# Nanobody edits against a bacterial glyoxalase/bleomycin resistance protein/dioxygenase

Target, a bacterial glyoxalase/bleomycin resistance protein/dioxygenase: MGSPFTTSGALSWHELTSNHCEDSITFYGEVFGWEFKTIHLGHGPYHIIENQGVAIGGITPNPCPKQTSHWTGYITVEDVDSVAIKAKSLGGELLYGPEDIPRVGRFCWIKDPQGAIIAAISYLKSAVDDDNKTV

Starting nanobody, numbered sequentially along the chain: QVQLQESGGGLVQAGGSLRLSCAASRSVAIGFVVNWYRQPPGMQRELVATIGFEGVTDYADSVKGRFTISRDRARNTVYLQMNSLKPEDTGVYYCNARVSGGFLGGIGDYWGQGTQVTVSS

In silico complex, binder last:
């Protein structure tokens, strides 16, 4: 059975931009039984969401507090640049990228013609061979 | 590489208006959160205005009602309309673009070189 990190078209990462990250951690830990691992990046903390030892997403502080807290989904693709070109040709808008994420892969954020936001991401093979997998 | 360039600064009398522009070198660089900061003479840089990816705006209390931030995605440009200018609005104005909520907490944090605004009494 294929991993969502290597399956084209799969939703592989869910990112919460939260106005109150500690409260969100408490809420989702209670509601879904998720666990959290905080890592520290050059621009602040990032809270990795783990489900049964498998990383499924992250929680990051909202840099614009007047914007509502929101989830953004990431769709695994083979070639982010080709997806970005196709999305634009179909009336979509690139909000960010395509850009590399060091040691992880490459991504972009797309606004569809109806105004909804989704991200596309391709992972480096080294990023998906993480030894943090569950049993 | 992403580059931000501010323009539209200058000398203006109190009560006057200026429109600052922040032009991005890549079409998508200003798609997320864009801030205007200012640095008054001899003081620390302070946040003046913010526009989020959905267009929600926020302002420092000292400029609320006088300043308006806006974004033109087709032109890769963010504007700051400054009305009813006061001598205390004098300073170097900087544009800052951040990827809001990007994978692993955002990847880009880009700054312009600044544009001088001088408000005379």
């Amino acid at each position: 059975m294929g991993s969502p990190f290597t399956t084209s078209g799969a939703l592989s990462w869910h990112e919460l931009t939260s106005n109150h990250c500690e409260d969100s951690i408490t809420f989702y830990g209670e509601v879904f039984g998720w666990e959290f691992k905080t890592i520290h990046l050059g621009h602040g903390p990032y809270h990795i969401i783990e489900n049964q030892g498998v990383a499924i997403g992250g929680i990051t502080p909202n840099p614009c507090p007047k914007q509502t807290s929101h989830w953004t989904g990431y769709i695994t693709v083979e070639d982010v640049d080709s997806v970005a070109i196709k999305a634009k040709s179909l009336g979509g808008e690139l909000l960010y990228g395509p850009e590399d994420i060091p040691r992880v892969g490459r991504f972009c954020w797309i606004k569809d013609p109806q105004g909804a936001i989704i991200a596309a991401i391709s992972y480096l093979k080294s990023a998906v061979d993480d030894d943090n997998k569950t049993v | 590489q992403v580059q931000l360039q501010e323009s539209g600064g200058g000398l203006v009398q109190a009560g006057g208006s200026l429109r600052l522009s922040c032009a991005a070198s890549r079409s998508v660089a200003i798609g997320f959160v864009v801030n205007w900061y200012r640095q008054p003479p001899g003081m620390q840089r302070e946040l003046v205005a913010t526009i989020g990816f959905e267009g929600v705006t926020d302002y420092a209390d000292s400029v609320k009602g006088r300043f308006t931030i806006s974004r033109d995605r087709a032109r890769n440009t963010v504007y700051l309309q400054m009305n009813s200018l006061k001598p205390e609005d004098t300073g170097v104005y900087y544009c800052n673009a951040r990827v809001s909520g990007g994978f692993l907490g955002g990847i880009g944090d880009y700054w312009g070189q600044g544009t001088q605004v001088t408000v005379s009494s």

All structures and outcomes here are computed predictions, with nothing measured in the lab.

## CDR3 and the target's aromatic strands

S100A+L104I+G106T is predicted to leave binding to the target about unchanged. Binder Ala100 rests on target Pro63 as the serine does. Ile104 keeps the contact with target Tyr46 but loses a backbone hydrogen bond to Glu15, and Thr106 only grazes the target. The starting design remains the parent sequence.

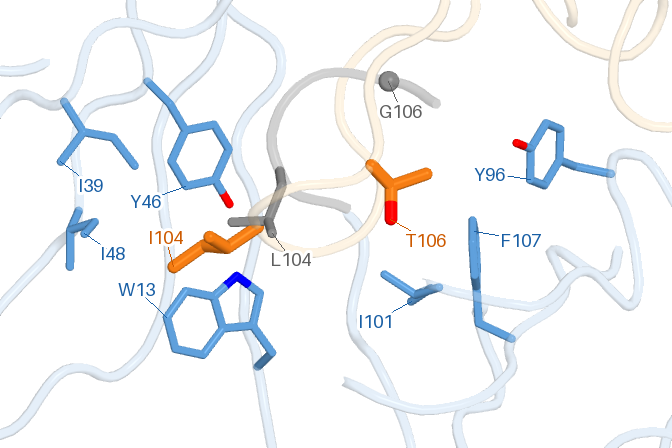
L104I and G106T near target Tyr46 and Ile101, with old side chains gray, new ones orange and target residues blue. Throughout, dashed lines are the polar contacts of just the one model drawn; the discussion ignores those that don't recur across predictions.

For the I30L+V99F+F103M variant, binding probably improves, and it becomes the parent sequence. Binder Val99 reaches only target Tyr96, whereas Phe99 also meets Phe107 and Trp109. Filling this aromatic patch is a plausible source of the gain, though no variant isolates it. Met103 keeps target Trp13, Ile121 and Tyr123, lets go of Ile101 and Val104, and moves its backbone hydrogen bond from Tyr74 to Glu15. Binder position 30 has no stable contact either way.

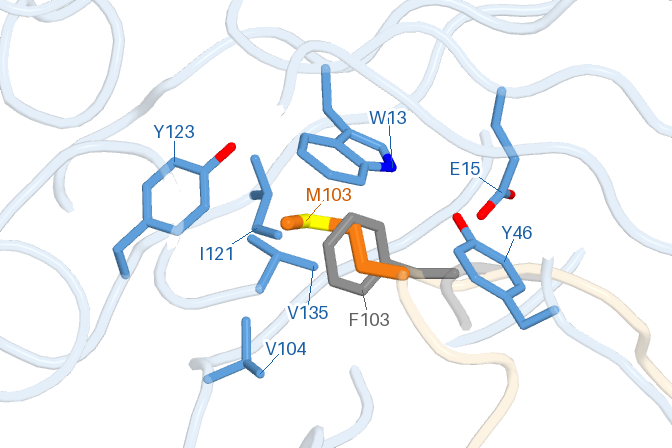
F103M among target Trp13, Glu15, Ile121 and Tyr123.

With F99L+G101F, predicted binding goes down, so the parent sequence stays. Binder Leu99 holds target Tyr96 and Trp109 but loses Phe107. The new Phe101 lies against target Tyr74, Phe107 and Trp109, where glycine makes little contact, and the binder shifts. A ring supplied from this position may crowd the patch more than fill it.

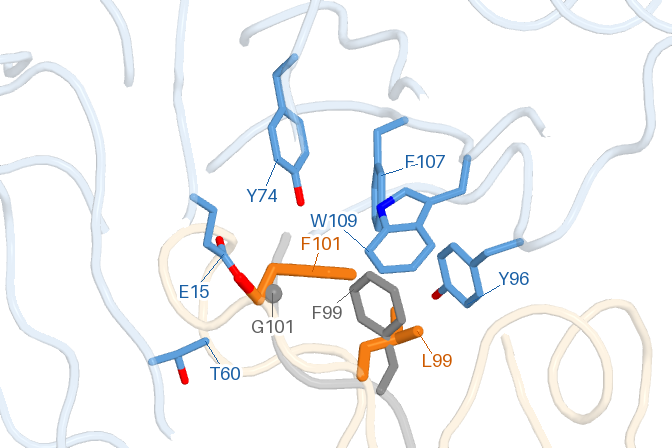
G101F and F99L beside target Tyr74, Tyr96, Phe107 and Trp109.

The binder with F53Y+M103V is expected to match the parent sequence, which is kept. In CDR2, Tyr53 retains the phenylalanine's contacts, reaches target Trp109 and hydrogen-bonds to His70. Val103 stays on target Trp13 and Ile121, trading Tyr123 and the Glu15 hydrogen bond for Tyr74 and Val104. Both edits may be tolerated, or their effects may cancel.

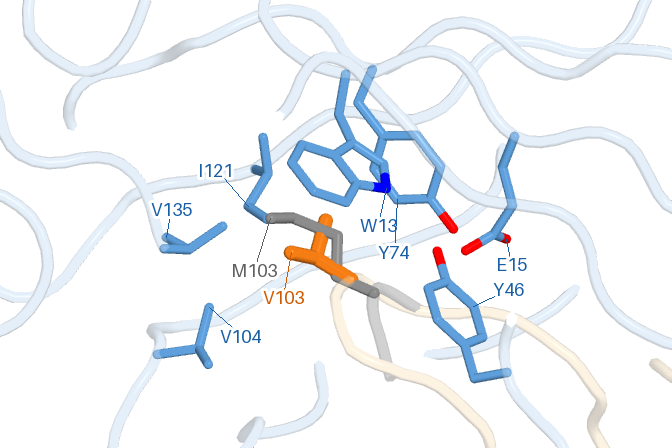
M103V among target Trp13, Tyr74, Val104 and Ile121.

## CDR1 and the Leu94 to Tyr96 strand

R26Y+V28R weakens predicted binding and is dropped. Binder Arg26 only brushes target Glu99, and Tyr26 finds no lasting partner. Where Val28 lies on target Tyr96 and Gly97, Arg28 touches Leu94 and Gly97 and brings its positive charge near Lys88. Repulsion and the lost Tyr96 contact could both contribute.

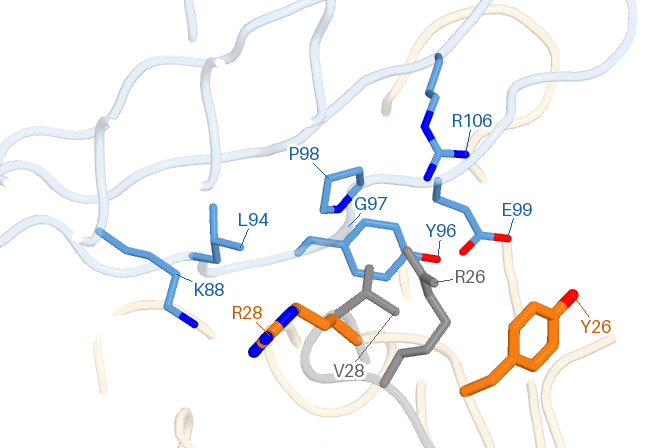
V28R and R26Y near target Lys88, Leu94, Tyr96 and Glu99.

For V28T+A29L+G108F, modelled binding improves greatly, making this the new parent sequence. Threonine has roughly valine's shape but adds a hydroxyl, so binder Thr28 can both pack along target Leu94, Leu95 and Tyr96 and hydrogen-bond to the Leu94 backbone. Leu29 makes no stable contact, while Phe108 in CDR3 reaches target His43. The binder also repositions, bringing its Leu30 onto target Glu93 and Leu95, so the gain cannot be assigned to one edit.

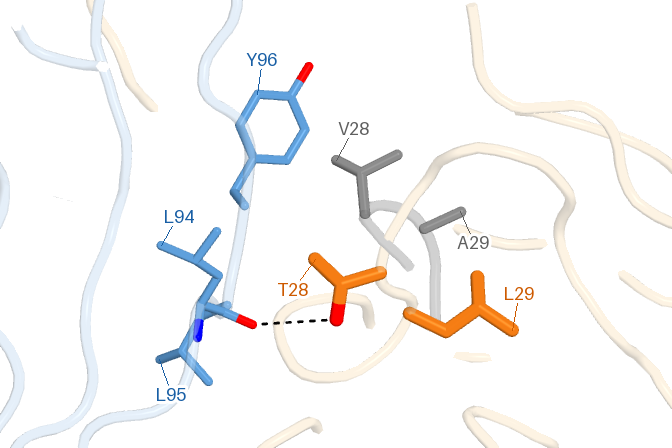
V28T and A29L by target Leu94, Leu95 and Tyr96, with the old binder laid onto the new pose.

## The Lys66 and His43 loops

The predicted direction for D58N+F99M+I107R is sharply downward, and the parent sequence stands. Neutral Asn58 still touches target Lys66 but cannot form the aspartate's salt bridge. Arg107 gives up the isoleucine's nonpolar contacts with target Pro61 and Pro63. Met99 reaches the same three target aromatics as phenylalanine, though with a flexible chain in place of a flat ring. Binder Thr28 also loses its hold on target Leu94.

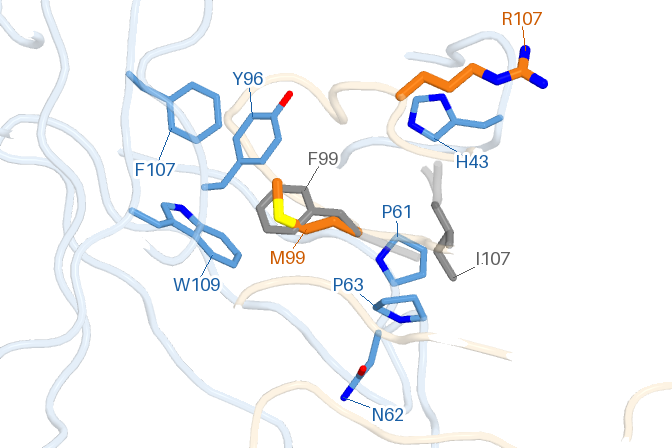
F99M and I107R with target Pro61, Pro63, Tyr96, Phe107 and Trp109.

The binder with T28S+M103I+G105D is predicted to underperform the parent sequence by far and is discarded. Ser28 keeps a hydroxyl but lacks threonine's methyl group, and it barely meets the target's Leu94 strand. Ile103 retains target Glu15 and Tyr46 but loses Trp13 and Val104. Asp105 presses on target His43, where glycine only skims the loop, and the binder shifts. Any of the three could be responsible.

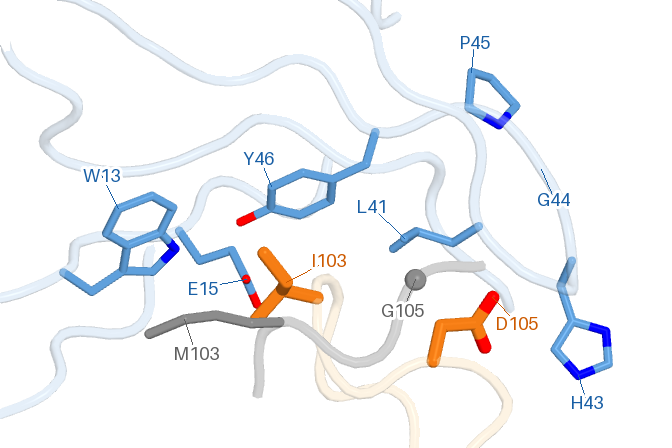
M103I and G105D near target Trp13, Glu15, His43 and Tyr46.

F32Y+F108L strengthens predicted binding and is carried forward as the parent sequence. Binder Tyr32 sits on target Tyr96 just as phenylalanine does, so its contacts suggest no reason for the gain. Leu108 keeps target His43 and adds Tyr96, perhaps because a smaller, branched side chain fits better between them. Binder Met103 also picks up target Ile101.

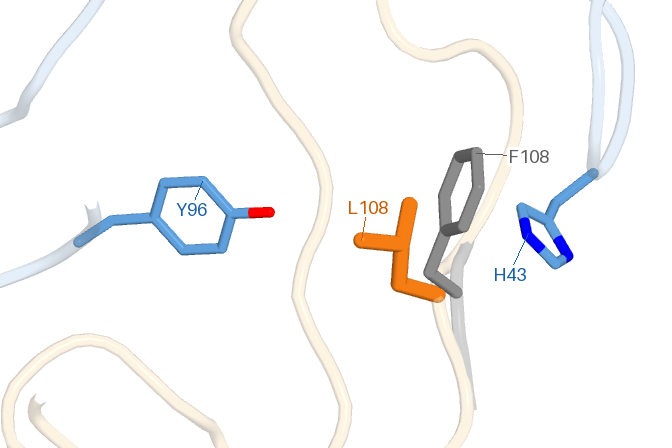
F108L with target His43 and Tyr96.

## CDR2 and the middle of CDR3

For the T50V+F53V+G102D variant, binding probably deteriorates severely, so the parent sequence is retained. Binder Val50 gains contact with target Cys64. Val53 keeps its backbone hydrogen bond to target Gln67 but loses the ring's packing on Gln67, His70, Trp109 and Ile117. Asp102 loses the glycine's backbone hydrogen bonds to target Glu15 and Tyr74, and an acid is likely a poor neighbor for Glu15. Binder Thr28 also slips from target Leu94 and Tyr96.

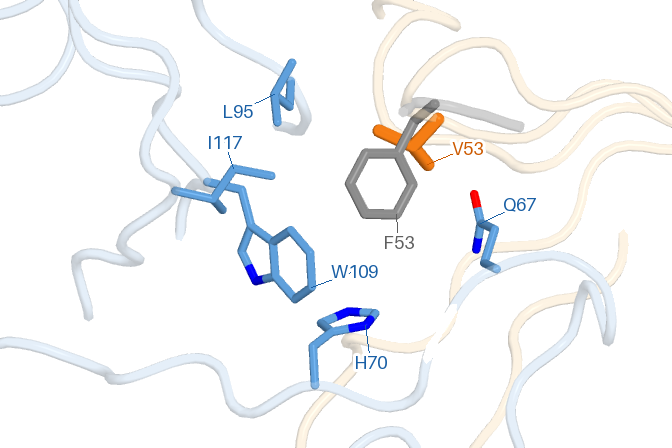
F53V with target Gln67, His70, Trp109 and Ile117.

M103F+G106A sends predicted binding steeply down and is not kept. Binder Phe103 holds target Trp13, Val104 and Glu15, exchanging Tyr46 and Ile101 for Tyr74, Ile121 and Tyr123. Ala106 touches target Ile101 but loses the glycine's backbone hydrogen bond with Pro45. Binder Thr28 again loses target Leu94 and Tyr96. The edited residues' own contacts do not clearly explain so large a drop.

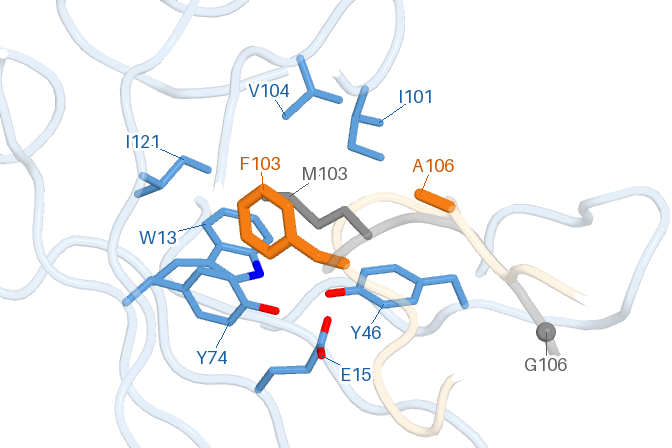
M103F and G106A among target Trp13, Tyr46, Tyr74, Ile101 and Ile121.

## The Phe107 and Trp109 patch and its flanks

The binder with D58E+F99R is expected to fall far behind the parent sequence, which stays. Glu58 keeps the negative charge but forms no salt bridge with target Lys66, suggesting that side-chain length matters too. Arg99 touches only target Tyr96, losing Phe107 and Trp109, and its charge probably suits this nonpolar patch poorly.

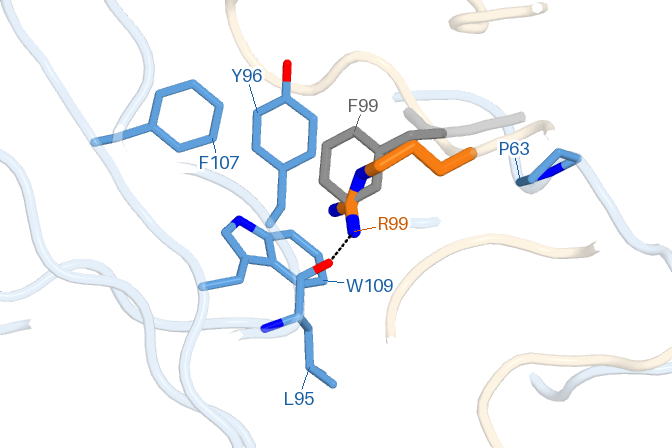
F99R beside target Tyr96, Phe107 and Trp109.

E54L+F99M greatly weakens predicted binding and is set aside. Binder Leu54 preserves the hydrogen bond to target Gln67, which comes from its backbone. Met99 loses target Phe107 this time, and binder Thr28 loses Leu94 and Leu95. Both variants with Met99 fare badly, consistent with a preference for a ring, although each carries other edits.

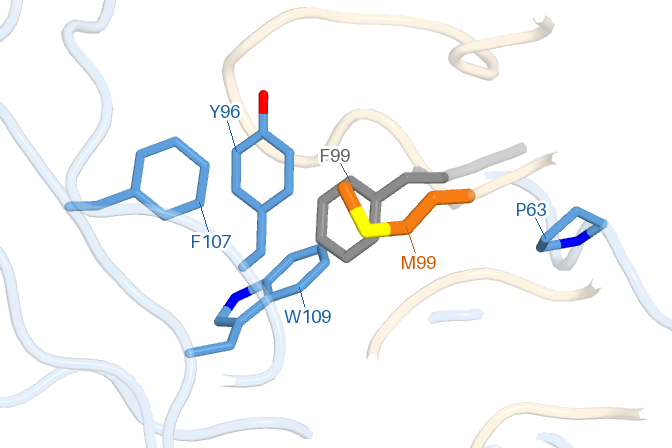
F99M beside target Tyr96, Phe107 and Trp109.

For T28A+V56D, binding probably deteriorates, leaving the parent sequence in place. Binder Ala28 has neither threonine's hydroxyl nor its bulk and makes no lasting contact with the target. Asp56 gives up the valine's packing on target Lys66 and forms no salt bridge in return, so a nearby opposite charge does not guarantee a pairing. Binder Phe53 also loses its hydrogen bond to target Gln67.

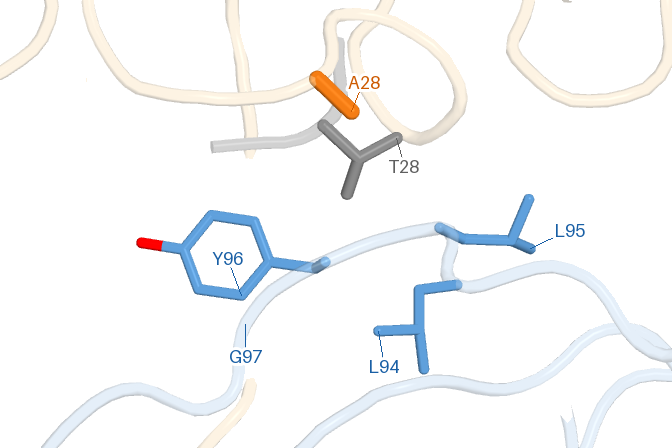
T28A next to target Leu94, Leu95 and Tyr96.

## The Leu41 to Tyr46 edge

With Y32H+V33L+G105H, the predicted direction is strongly downward, and the edits are dropped. Binder His32 keeps target Tyr96 and adds Trp109, while Leu33 keeps Pro63 but loses Cys64. His105 lies on target Tyr46, and binder Thr28 moves its hydrogen bond from target Leu94 to Gly97. As with Asp105, a side chain replacing this glycine may disturb how CDR3 sits.

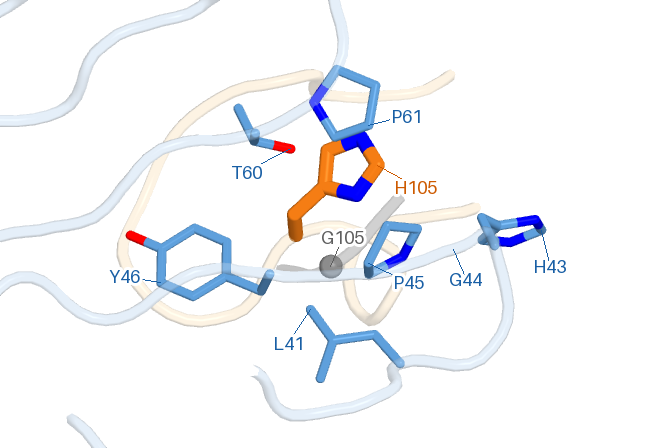
G105H along target Leu41, His43, Pro45 and Tyr46.

The binder with S27Q+F53T+G106Y is predicted to roughly match the parent sequence and does not replace it. Gln27 gains a hydrogen bond to target Glu99. Thr53 loses the ring's packing but adds a side-chain hydrogen bond to target Gln67. Tyr106 trades the backbone bond with target Pro45 for packing on Leu41, Ile101 and Val104. The binder shifts, its Glu54 pairing with target Lys111 and its Thr28 leaving Leu94 and Tyr96. The new contacts may offset the losses, so neither Phe53 nor Gly106 appears indispensable.

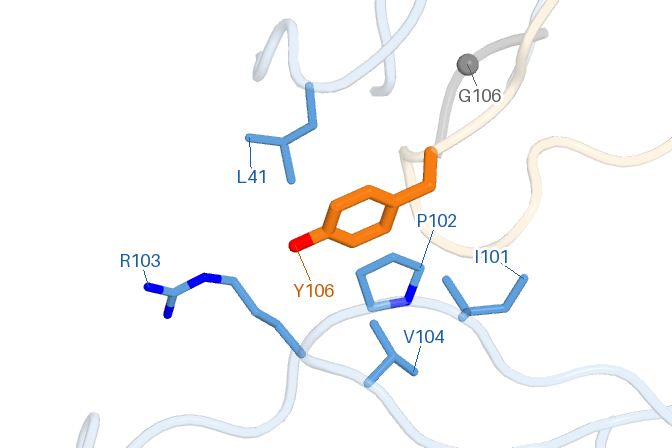
G106Y against target Leu41, Ile101 and Val104, with the old binder laid onto the new pose.

## The resulting design

The best design combines I30L+V99F+F103M, V28T+A29L+G108F and F32Y+F108L. It has a confidently modelled interface and is predicted to bind far better than the starting nanobody.

Final sequence: QVQLQESGGGLVQAGGSLRLSCAASRSTLLGYVVNWYRQPPGMQRELVATIGFEGVTDYADSVKGRFTISRDRARNTVYLQMNSLKPEDTGVYYCNARFSGGMLGGILDYWGQGTQVTVSS

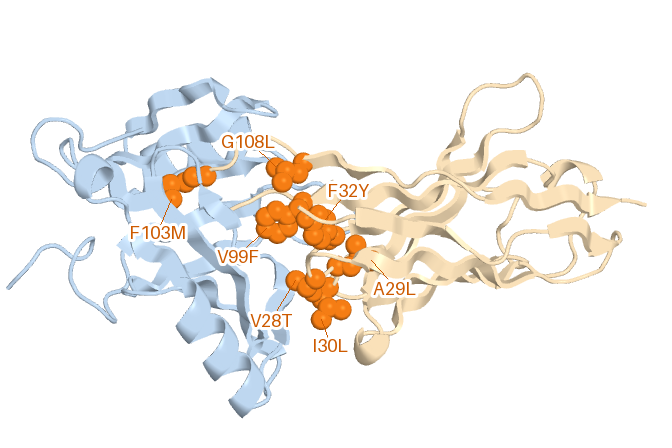
The whole final complex, with the target pale blue, the binder pale orange and side chains that differ from the start as orange spheres.

## What the target wants

Every variant combines edits, so the preferences of single positions are inferred.

The predictions favor covering target Tyr96, Phe107 and Trp109 with phenylalanine at binder position 99, with Tyr32 and Leu108 also on Tyr96. They favor threonine at 28, which offers both packing and a hydrogen bond to the target's Leu94 strand, with binder Leu30 alongside. Thr28 loses contacts in many weaker variants, even when the edits lie far away.

Elsewhere in CDR3, they favor methionine at 103 against target Trp13, with valine apparently tolerated, and nonpolar Ile107 on target Pro61 and Pro63. Glycine is the safest choice at binder positions 101, 102 and 105. In CDR2, they favor Asp58 paired with target Lys66, Val56 packed on that lysine, and an aromatic ring at 53, although threonine there holds level in a shifted pose with other edits.

The predictions argue against leucine, methionine or arginine at binder position 99, against serine, alanine or arginine at 28, and against asparagine or glutamate at 58. They also disfavor new charges at 56, 102, 105 and 107.